# A minibinder against a SnoaL-like domain

The target is a SnoaL-like domain-containing protein from Bacteroidota.

Target sequence: MTPKNLLKALVLAVLTVNSSVAFSNNSHTPENLIKRDSTMKIQHYTEVVDNYIRFLNEKNLEGILSLFADNGSVEDPVGSKIISGKAGLREFYSGAVNIDLKLKRTGPVRVAGMEAAFPFQLLMEVNSIPTITDIIDVFRFDEEGKIVQMRAFWGPVNQRQATE

Starting binder: MTLEERLRRLRDRIFDEYGSDFEARHQFRNLLFAVAEPELEDDQELLFRASAEGLREKYGDDPELREVVSEVEELRA

Predicted complex (target, then binder):
């Protein structure tokens, strides 16, 4: 198989996608555009979730804050004082990036409308005791794809010592 | 004022004076759980007591913190 045959196969695949778009590609019909828009939205929200986890694990405060709208808020856990606005969010997440913690997503991101819910584990030491907290976060997004509200669901029964 | 309200006010005052701290916020939350929940399993009881110790280690020069933490521990005794 020569390099020209491989290039033709790649060009055909690219042209097939582009030609289908140009002439009657199902990817560009109203039904396929709706599917692609929903897929891109789900992909974006999943990327925000993965970046949130990654930035916390990397202690990247500015990365975390960049995911939030300027008027974004955090309720962690649900039932606690709501923290909102750039200064409040910076104070909250500055605390998180100054300790040794790890977040691990434990299941798929669930998307409905402009909200995403995901399960994860928080691993941290509580006075030198390695501790696992099972948490579900829910992000609500604005029209620009920024987090406008984060609610964290966890309570005492969701905590355990990590040594097993 | 209830013990729960005193604990929340103590937390807010401590964070206003010394800055917020994520582990300490978690530790105050564990004390609030201990005030609100009469029955904790062994792991949660351990984490409550570790949290009380951690708050004393970090903020134990504060007399109100020592008093309120001790009251939470006595509630659980």
């Amino acid at each position: 198989m020569t390099p020209k045959n491989l290039l033709k196969a790649l060009v055909l695949a690219v042209l097939t996608v582009n030609s289908s778009v140009a002439f009657s590609n199902n990817s560009h019909t109203p039904e396929n555009l709706i599917k692609r828009d929903s897929t891109m939205k789900i992909q974006h929200y999943t990327e925000v979730v993965d970046n949130y986890i990654r930035f916390l694990n990397e202690k990247n405060l500015e990365g975390i804050l960049s995911l939030f709208a300027d008027n974004g808020s955090v309720e962690d856990p649900v039932g606690s004082k709501i923290i909102s606005g750039k200064a409040g969010l910076r104070e909250f997440y500055s605390g998180a990036v100054n300790i040794d913690l790890k977040l691990k997503r434990t299941g798929p991101v669930r998307v409905a409308g402009m909200e995403a819910a995901f399960p994860f584990q928080l691993l941290m030491e509580v006075n030198s005791i390695p501790t696992i907290t099972d948490i579900i976060d829910v992000f609500r997004f604005d029209e620009e794809g920024k987090i406008v509200q984060m609610r964290a669901f966890w309570g005492p029964v969701n905590q355990r010592q990590a040594t097993e | 004022m209830t013990l729960e309200e005193r604990l929340r006010r103590l937390r807010d005052r401590i964070f206003d004076e010394y800055g917020s701290d994520f582990e300490a916020r978690h530790q105050f939350r564990n004390l609030l759980f201990a005030v609100a929940e009469p029955e904790l399993e062994d792991d949660q009881e351990l984490l409550f007591r570790a949290s009380a110790e951690g708050l004393r280690e970090k903020y134990g020069d504060d007399p109100e913190l020592r008093e309120v933490v001790s009251e939470v521990e006595e509630l659980r005794a």

All structures and outcomes here are computed, and none has been measured by experiment.

## Helices 2 and 3 of the binder

The first variant swaps Leu47Thr and Ala50Val in helix 3. Leu47 lies against the target's Thr131, Gln159 and Arg160, while Ala50 touches Ile129 and hydrogen-bonds to Asn127 through its backbone. The pair leaves a much weaker predicted binder, with no reliable placement on the target. Both new residues are β-branched, which may strain the helix, but their effects cannot be separated.

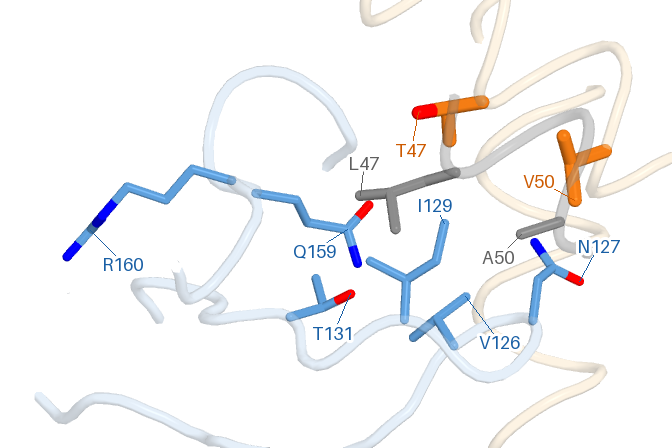
Leu47Thr and Ala50Val near the target's Ile129, Thr131 and Gln159, with old side chains gray, new ones orange and target residues blue. Here and below, any dashes link polar atoms that lie close in one sampled model; the discussion ignores those that don't recur across predictions.

Glu23Phe and Phe33Tyr alter helix 2. Glu23 touches the target's Met124 and hydrogen-bonds to the Asn127 backbone; Phe33 covers Trp154, Gly155 and Pro156. The predicted consequence is greatly weakened binding. Again no dependable complex emerges. Phenylalanine cannot make the glutamate's hydrogen bond, though the added hydroxyl at 33 could also be responsible.

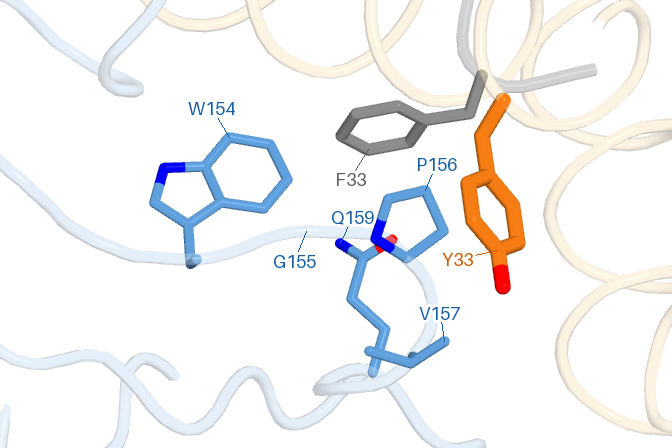
Phe33Tyr beside the target's Trp154, Gly155 and Pro156.

Glu53Leu replaces a helix 3 residue that only grazes the target's Asn127. This is likely a poorer binder than the incumbent, still the starting design. Leucine also just grazes Asn127, and the binder's Asn30 and Leu47 lose contact with Gln159. A polar side chain may suit this edge better.

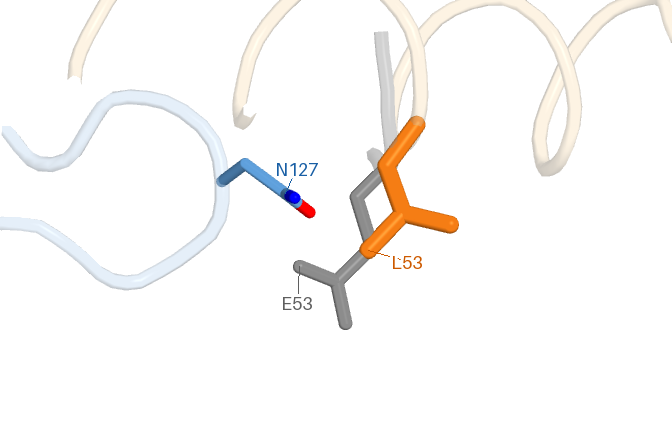
Glu53Leu beside the target's Asn127.

## Around the target's Met124 and Ile129

His26Tyr and Gln27Met come together in helix 2. His26 touches the target's Met124 and Trp154 and hydrogen-bonds to Gln159; Gln27 skims Val126 and Asn127. The swaps leave a stronger predicted binder, which becomes the incumbent. Tyr26 gives up the hydrogen bond but adds Leu122 and Thr133, and Met27 settles against Val126 and Asn127. Fuller coverage of this largely nonpolar surface probably helps, though neither swap can be credited alone.

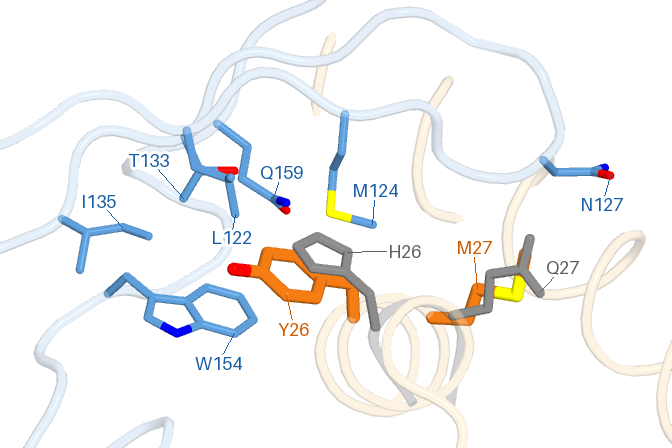
His26Tyr and Gln27Met near the target's Leu122, Met124, Asn127 and Trp154.

Tyr26Trp enlarges the ring lying on the target's Leu122, Met124, Thr133 and Trp154, while Ala50Gly removes the methyl group touching Ile129. Modelled binding weakens. Trp26 reaches Val126 and hydrogen-bonds to Thr133; Gly50 keeps the backbone bond to Asn127 but loses Ile129. That loss, or glycine's poor helix propensity, could be the cost, but this variant alone cannot tell.

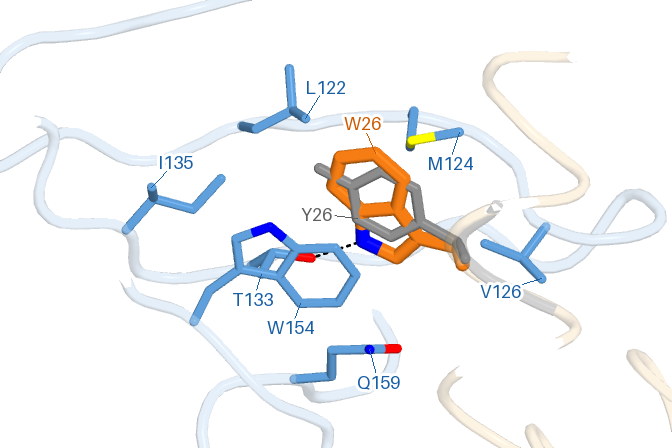
Tyr26Trp among the target's Leu122, Met124, Thr133 and Trp154.

Leu47Ala shortens a binder side chain that now rests on the target's Ile129 and Thr131. It likely makes a far poorer binder than the incumbent. Ala47 holds no lasting contact, and distant contacts with Glu91 and Ile99 disappear too. Leucine's nonpolar bulk seems to anchor helix 3, which also fits the earlier result with threonine.

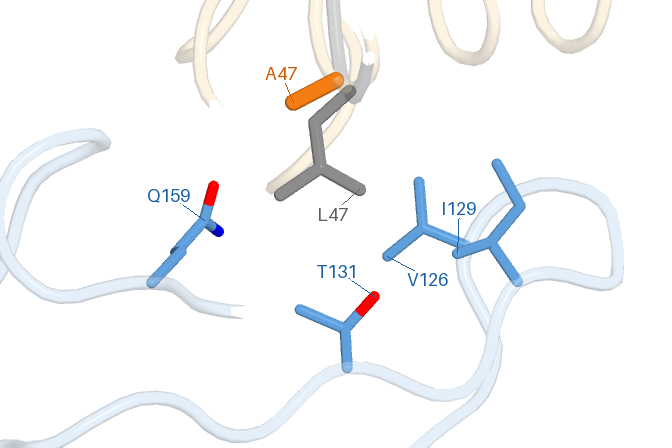
Leu47Ala near the target's Val126, Ile129 and Thr131.

Phe22Tyr adds a hydroxyl to the binder ring nestled among the target's Phe92, Gly95, Ala96, Ile99, Leu101, Leu122 and Met124. It leaves an about equally good binder in the prediction, and Phe22 stays. Tyrosine keeps these neighbors except Leu122, suggesting that the pocket tolerates the hydroxyl without benefiting from it.

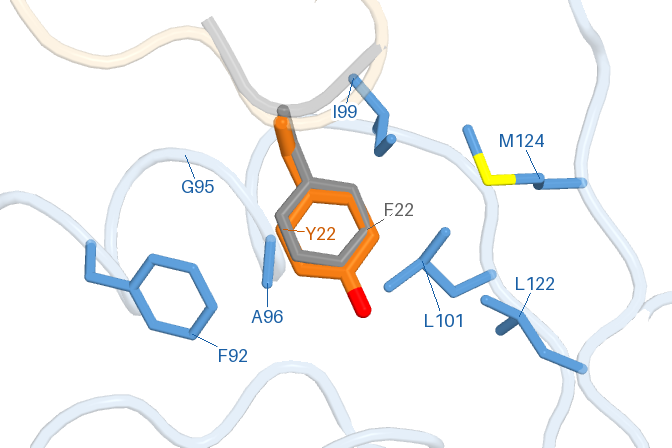
Phe22Tyr among the target's Phe92, Ile99, Leu101 and Met124.

## The target's Asn127 loop

Glu23Ala trims the binder side chain that lies along the target's Met124 and Val126 and hydrogen-bonds to the Asn127 backbone. The computed consequence is weakened binding. Alanine only brushes Ile99, Met124 and Glu125. The loss of both packing and the hydrogen bond is the likely reason.

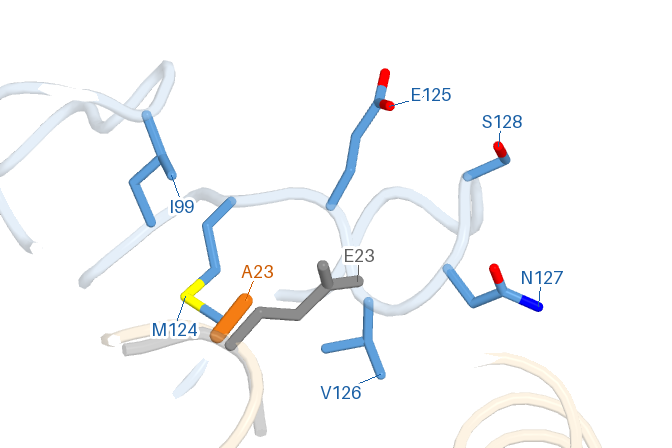
Glu23Ala near the target's Met124, Val126 and Asn127.

Glu53Tyr and Gly54Ser enlarge binder residues at the fringe of the target's Asn127. The variant is likely a much poorer binder than the incumbent. Tyr53 now leans on Asn127 and Ser54 stays marginal, while the binder's Glu23 loses Val126 and its bond to the Asn127 backbone. Added bulk may displace the loop from Glu23, though either swap could be the cause.

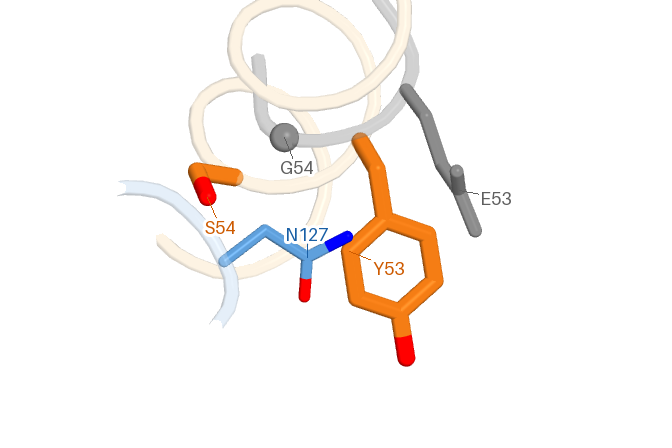
Glu53Tyr and Gly54Ser beside the target's Asn127.

Glu23Arg reverses the charge of the binder residue bonded to the target's Asn127 backbone, and Arg25Ser shortens the one resting on Phe92. Together they leave a far weaker predicted binder. Arg23 touches Ile99 and Met124 and bonds to the Glu125 backbone instead, while Ser25 makes no persistent contact. Arginine cannot replace glutamate as a hydrogen-bond acceptor, but uncovering Phe92 may matter as well.

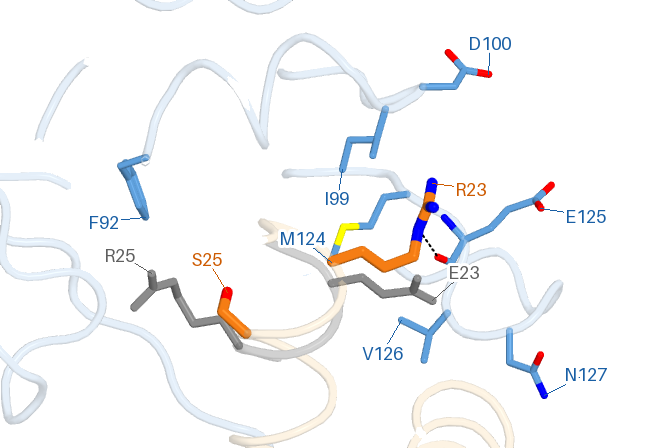
Glu23Arg and Arg25Ser near the target's Phe92, Glu125 and Asn127.

## Around the target's Trp154 and Pro156

Tyr26Trp now appears alone, replacing the binder ring against the target's Leu122, Met124, Thr133 and Trp154. Predicted binding is preserved, and the incumbent keeps Tyr26. Tryptophan retains those neighbors and hydrogen-bonds to Gln159, so the site seems to accept either large aromatic. This points to Ala50Gly, alone or in combination, as the liability in the earlier pair.

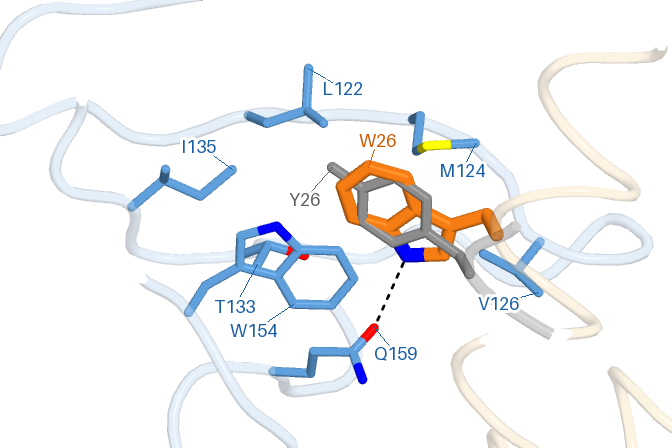
Tyr26Trp among the target's Leu122, Thr133, Trp154 and Gln159.

Phe33Ile and Leu46Lys change both contact helices. Phe33 covers the target's Pro156 and Val157, and Leu46 lies against Ile129 and Gln161. The result is likely a poorer binder than the incumbent. Ile33 keeps only Pro156, Lys46 makes just glancing contacts, and the binder's contacts around Glu91 and Gly95 rearrange. Both sites lose nonpolar packing, so either could explain the decline.

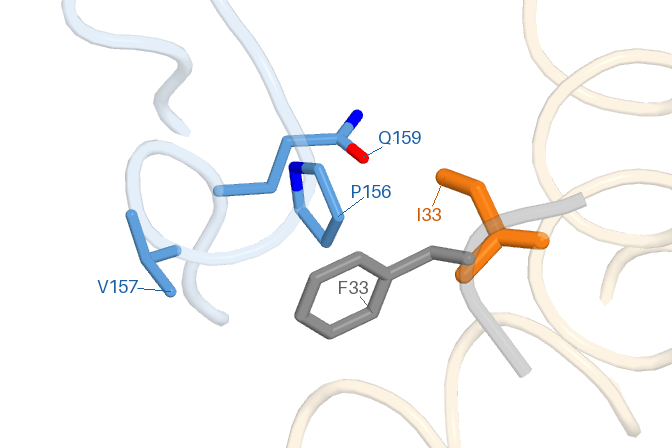
Phe33Ile beside the target's Pro156 and Val157.

Arg29Glu reverses a charge in helix 2, where arginine touches the target's Pro77, Trp154 and Pro156. It leaves a stronger binder in the model and becomes the incumbent, retaining Tyr26 and Met27. Glu29 keeps Pro77 and Trp154 but loses Pro156, and the binder's Asp12 now meets Lys81. A better charge balance is possible, but the contacts do not clearly explain the gain.

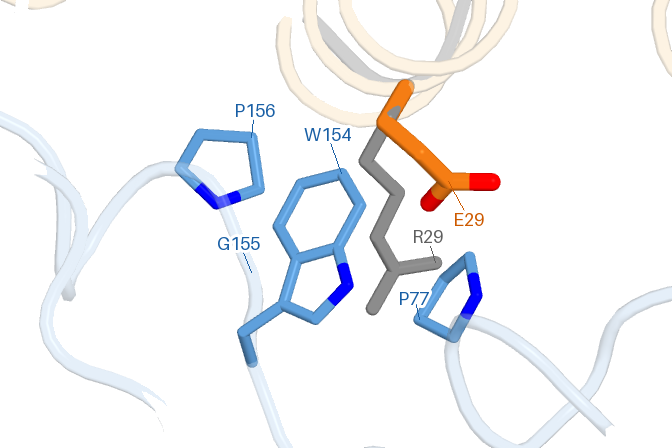
Arg29Glu near the target's Pro77, Trp154 and Pro156.

## The margins near the target's Asn127 and Glu91

Glu57Asp shortens a helix 3 residue in faint contact with the target's Asn127. The expected consequence is preserved binding, and the swap is not kept. Aspartate remains just as peripheral, although the binder's Glu53 gains a hydrogen bond to Asn127. Side-chain length probably matters little this far out.

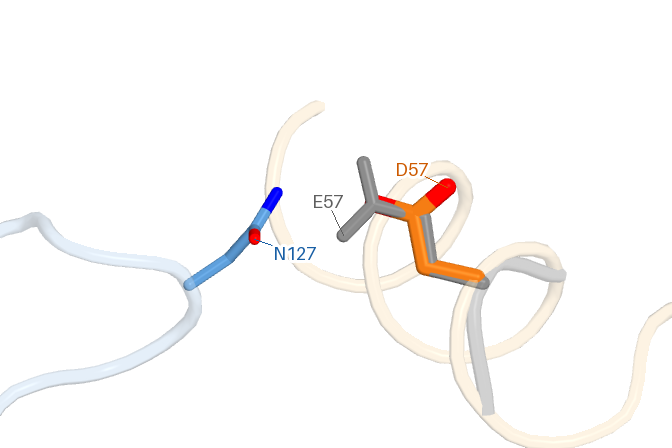
Glu57Asp beside the target's Asn127.

Gly19Lys adds a side chain to the binder loop before helix 2, where glycine hardly meets the target's Glu91. The variant is likely on par with the incumbent, which stands. Lys19 lies against Ile83 and Glu91, and helix 1 gains contacts with Gly79 and Ser80, but the binder's Ser20 loses its backbone bond to Glu91. Gains and losses may cancel.

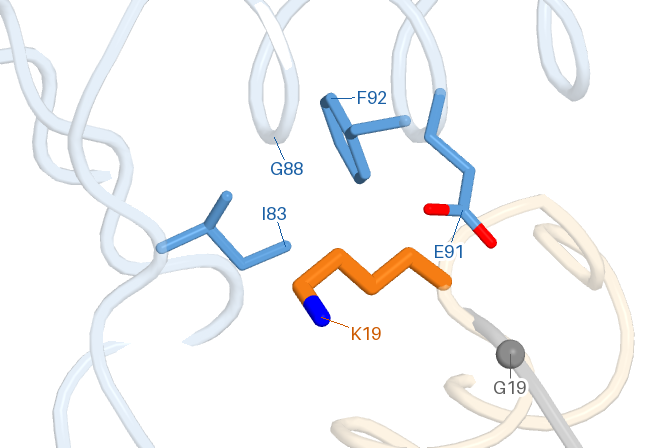
Gly19Lys near the target's Ile83 and Glu91, with the old binder laid onto the new pose.

Glu23Asn puts a shorter, neutral residue where the binder touches the target's Met124 and Val126 and bonds to the Asn127 backbone. It leaves a weaker predicted binder. Asn23 bonds to the Glu125 backbone instead and loses the packing. Polarity alone seems insufficient; glutamate's reach and charge probably suit this loop.

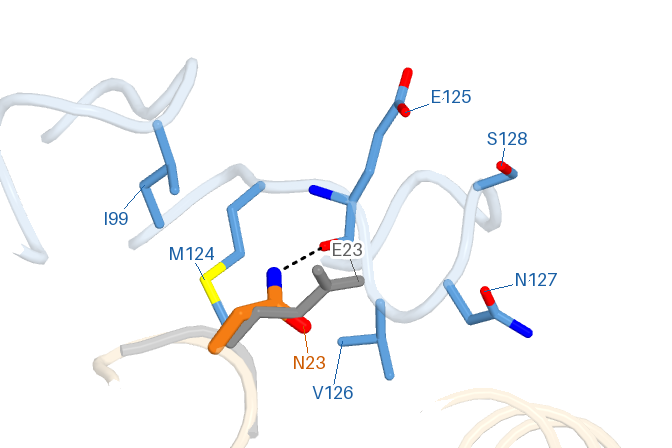
Glu23Asn near the target's Met124, Glu125 and Asn127.

## The whole interface

The best design carries His26Tyr, Gln27Met and Arg29Glu. It is predicted to bind far better than the start, with a confidently modelled interface.

Final binder: MTLEERLRRLRDRIFDEYGSDFEARYMFENLLFAVAEPELEDDQELLFRASAEGLREKYGDDPELREVVSEVEELRA

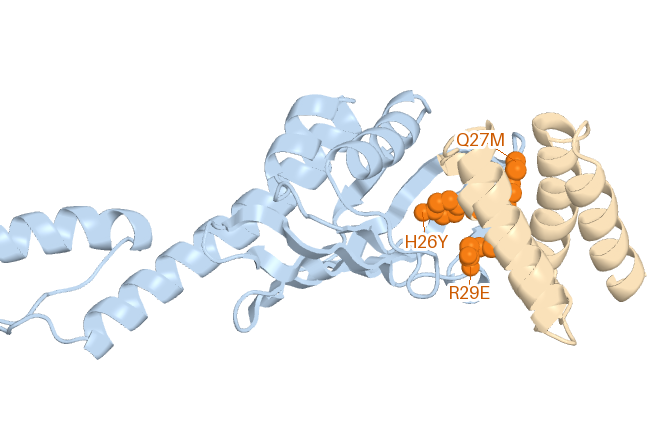
The final complex, with the target pale blue, the binder pale orange and side chains that differ from the start as orange spheres.

The predictions favor an aromatic center on binder helix 2: phenylalanine or tyrosine at 22 in the pocket lined by the target's Phe92, Ile99 and Leu101, and tyrosine or tryptophan at 26 against Met124 and Trp154. Met27, tested only alongside Tyr26, extends the cover to Val126. Glutamate is preferred at 23, where it reaches the Asn127 backbone, and over arginine at 29. On helix 3, the bulky, nonpolar Leu47 appears essential against the target's Ile129 and Thr131.

Paired swaps argue more tentatively for keeping the binder's Arg25, Phe33, Leu46 and Ala50, while positions 19 and 57 tolerate the changes tried. The predictions disfavor shrinking Leu47, replacing Glu23, and placing large hydrophobic side chains at 53, beside the target's Asn127.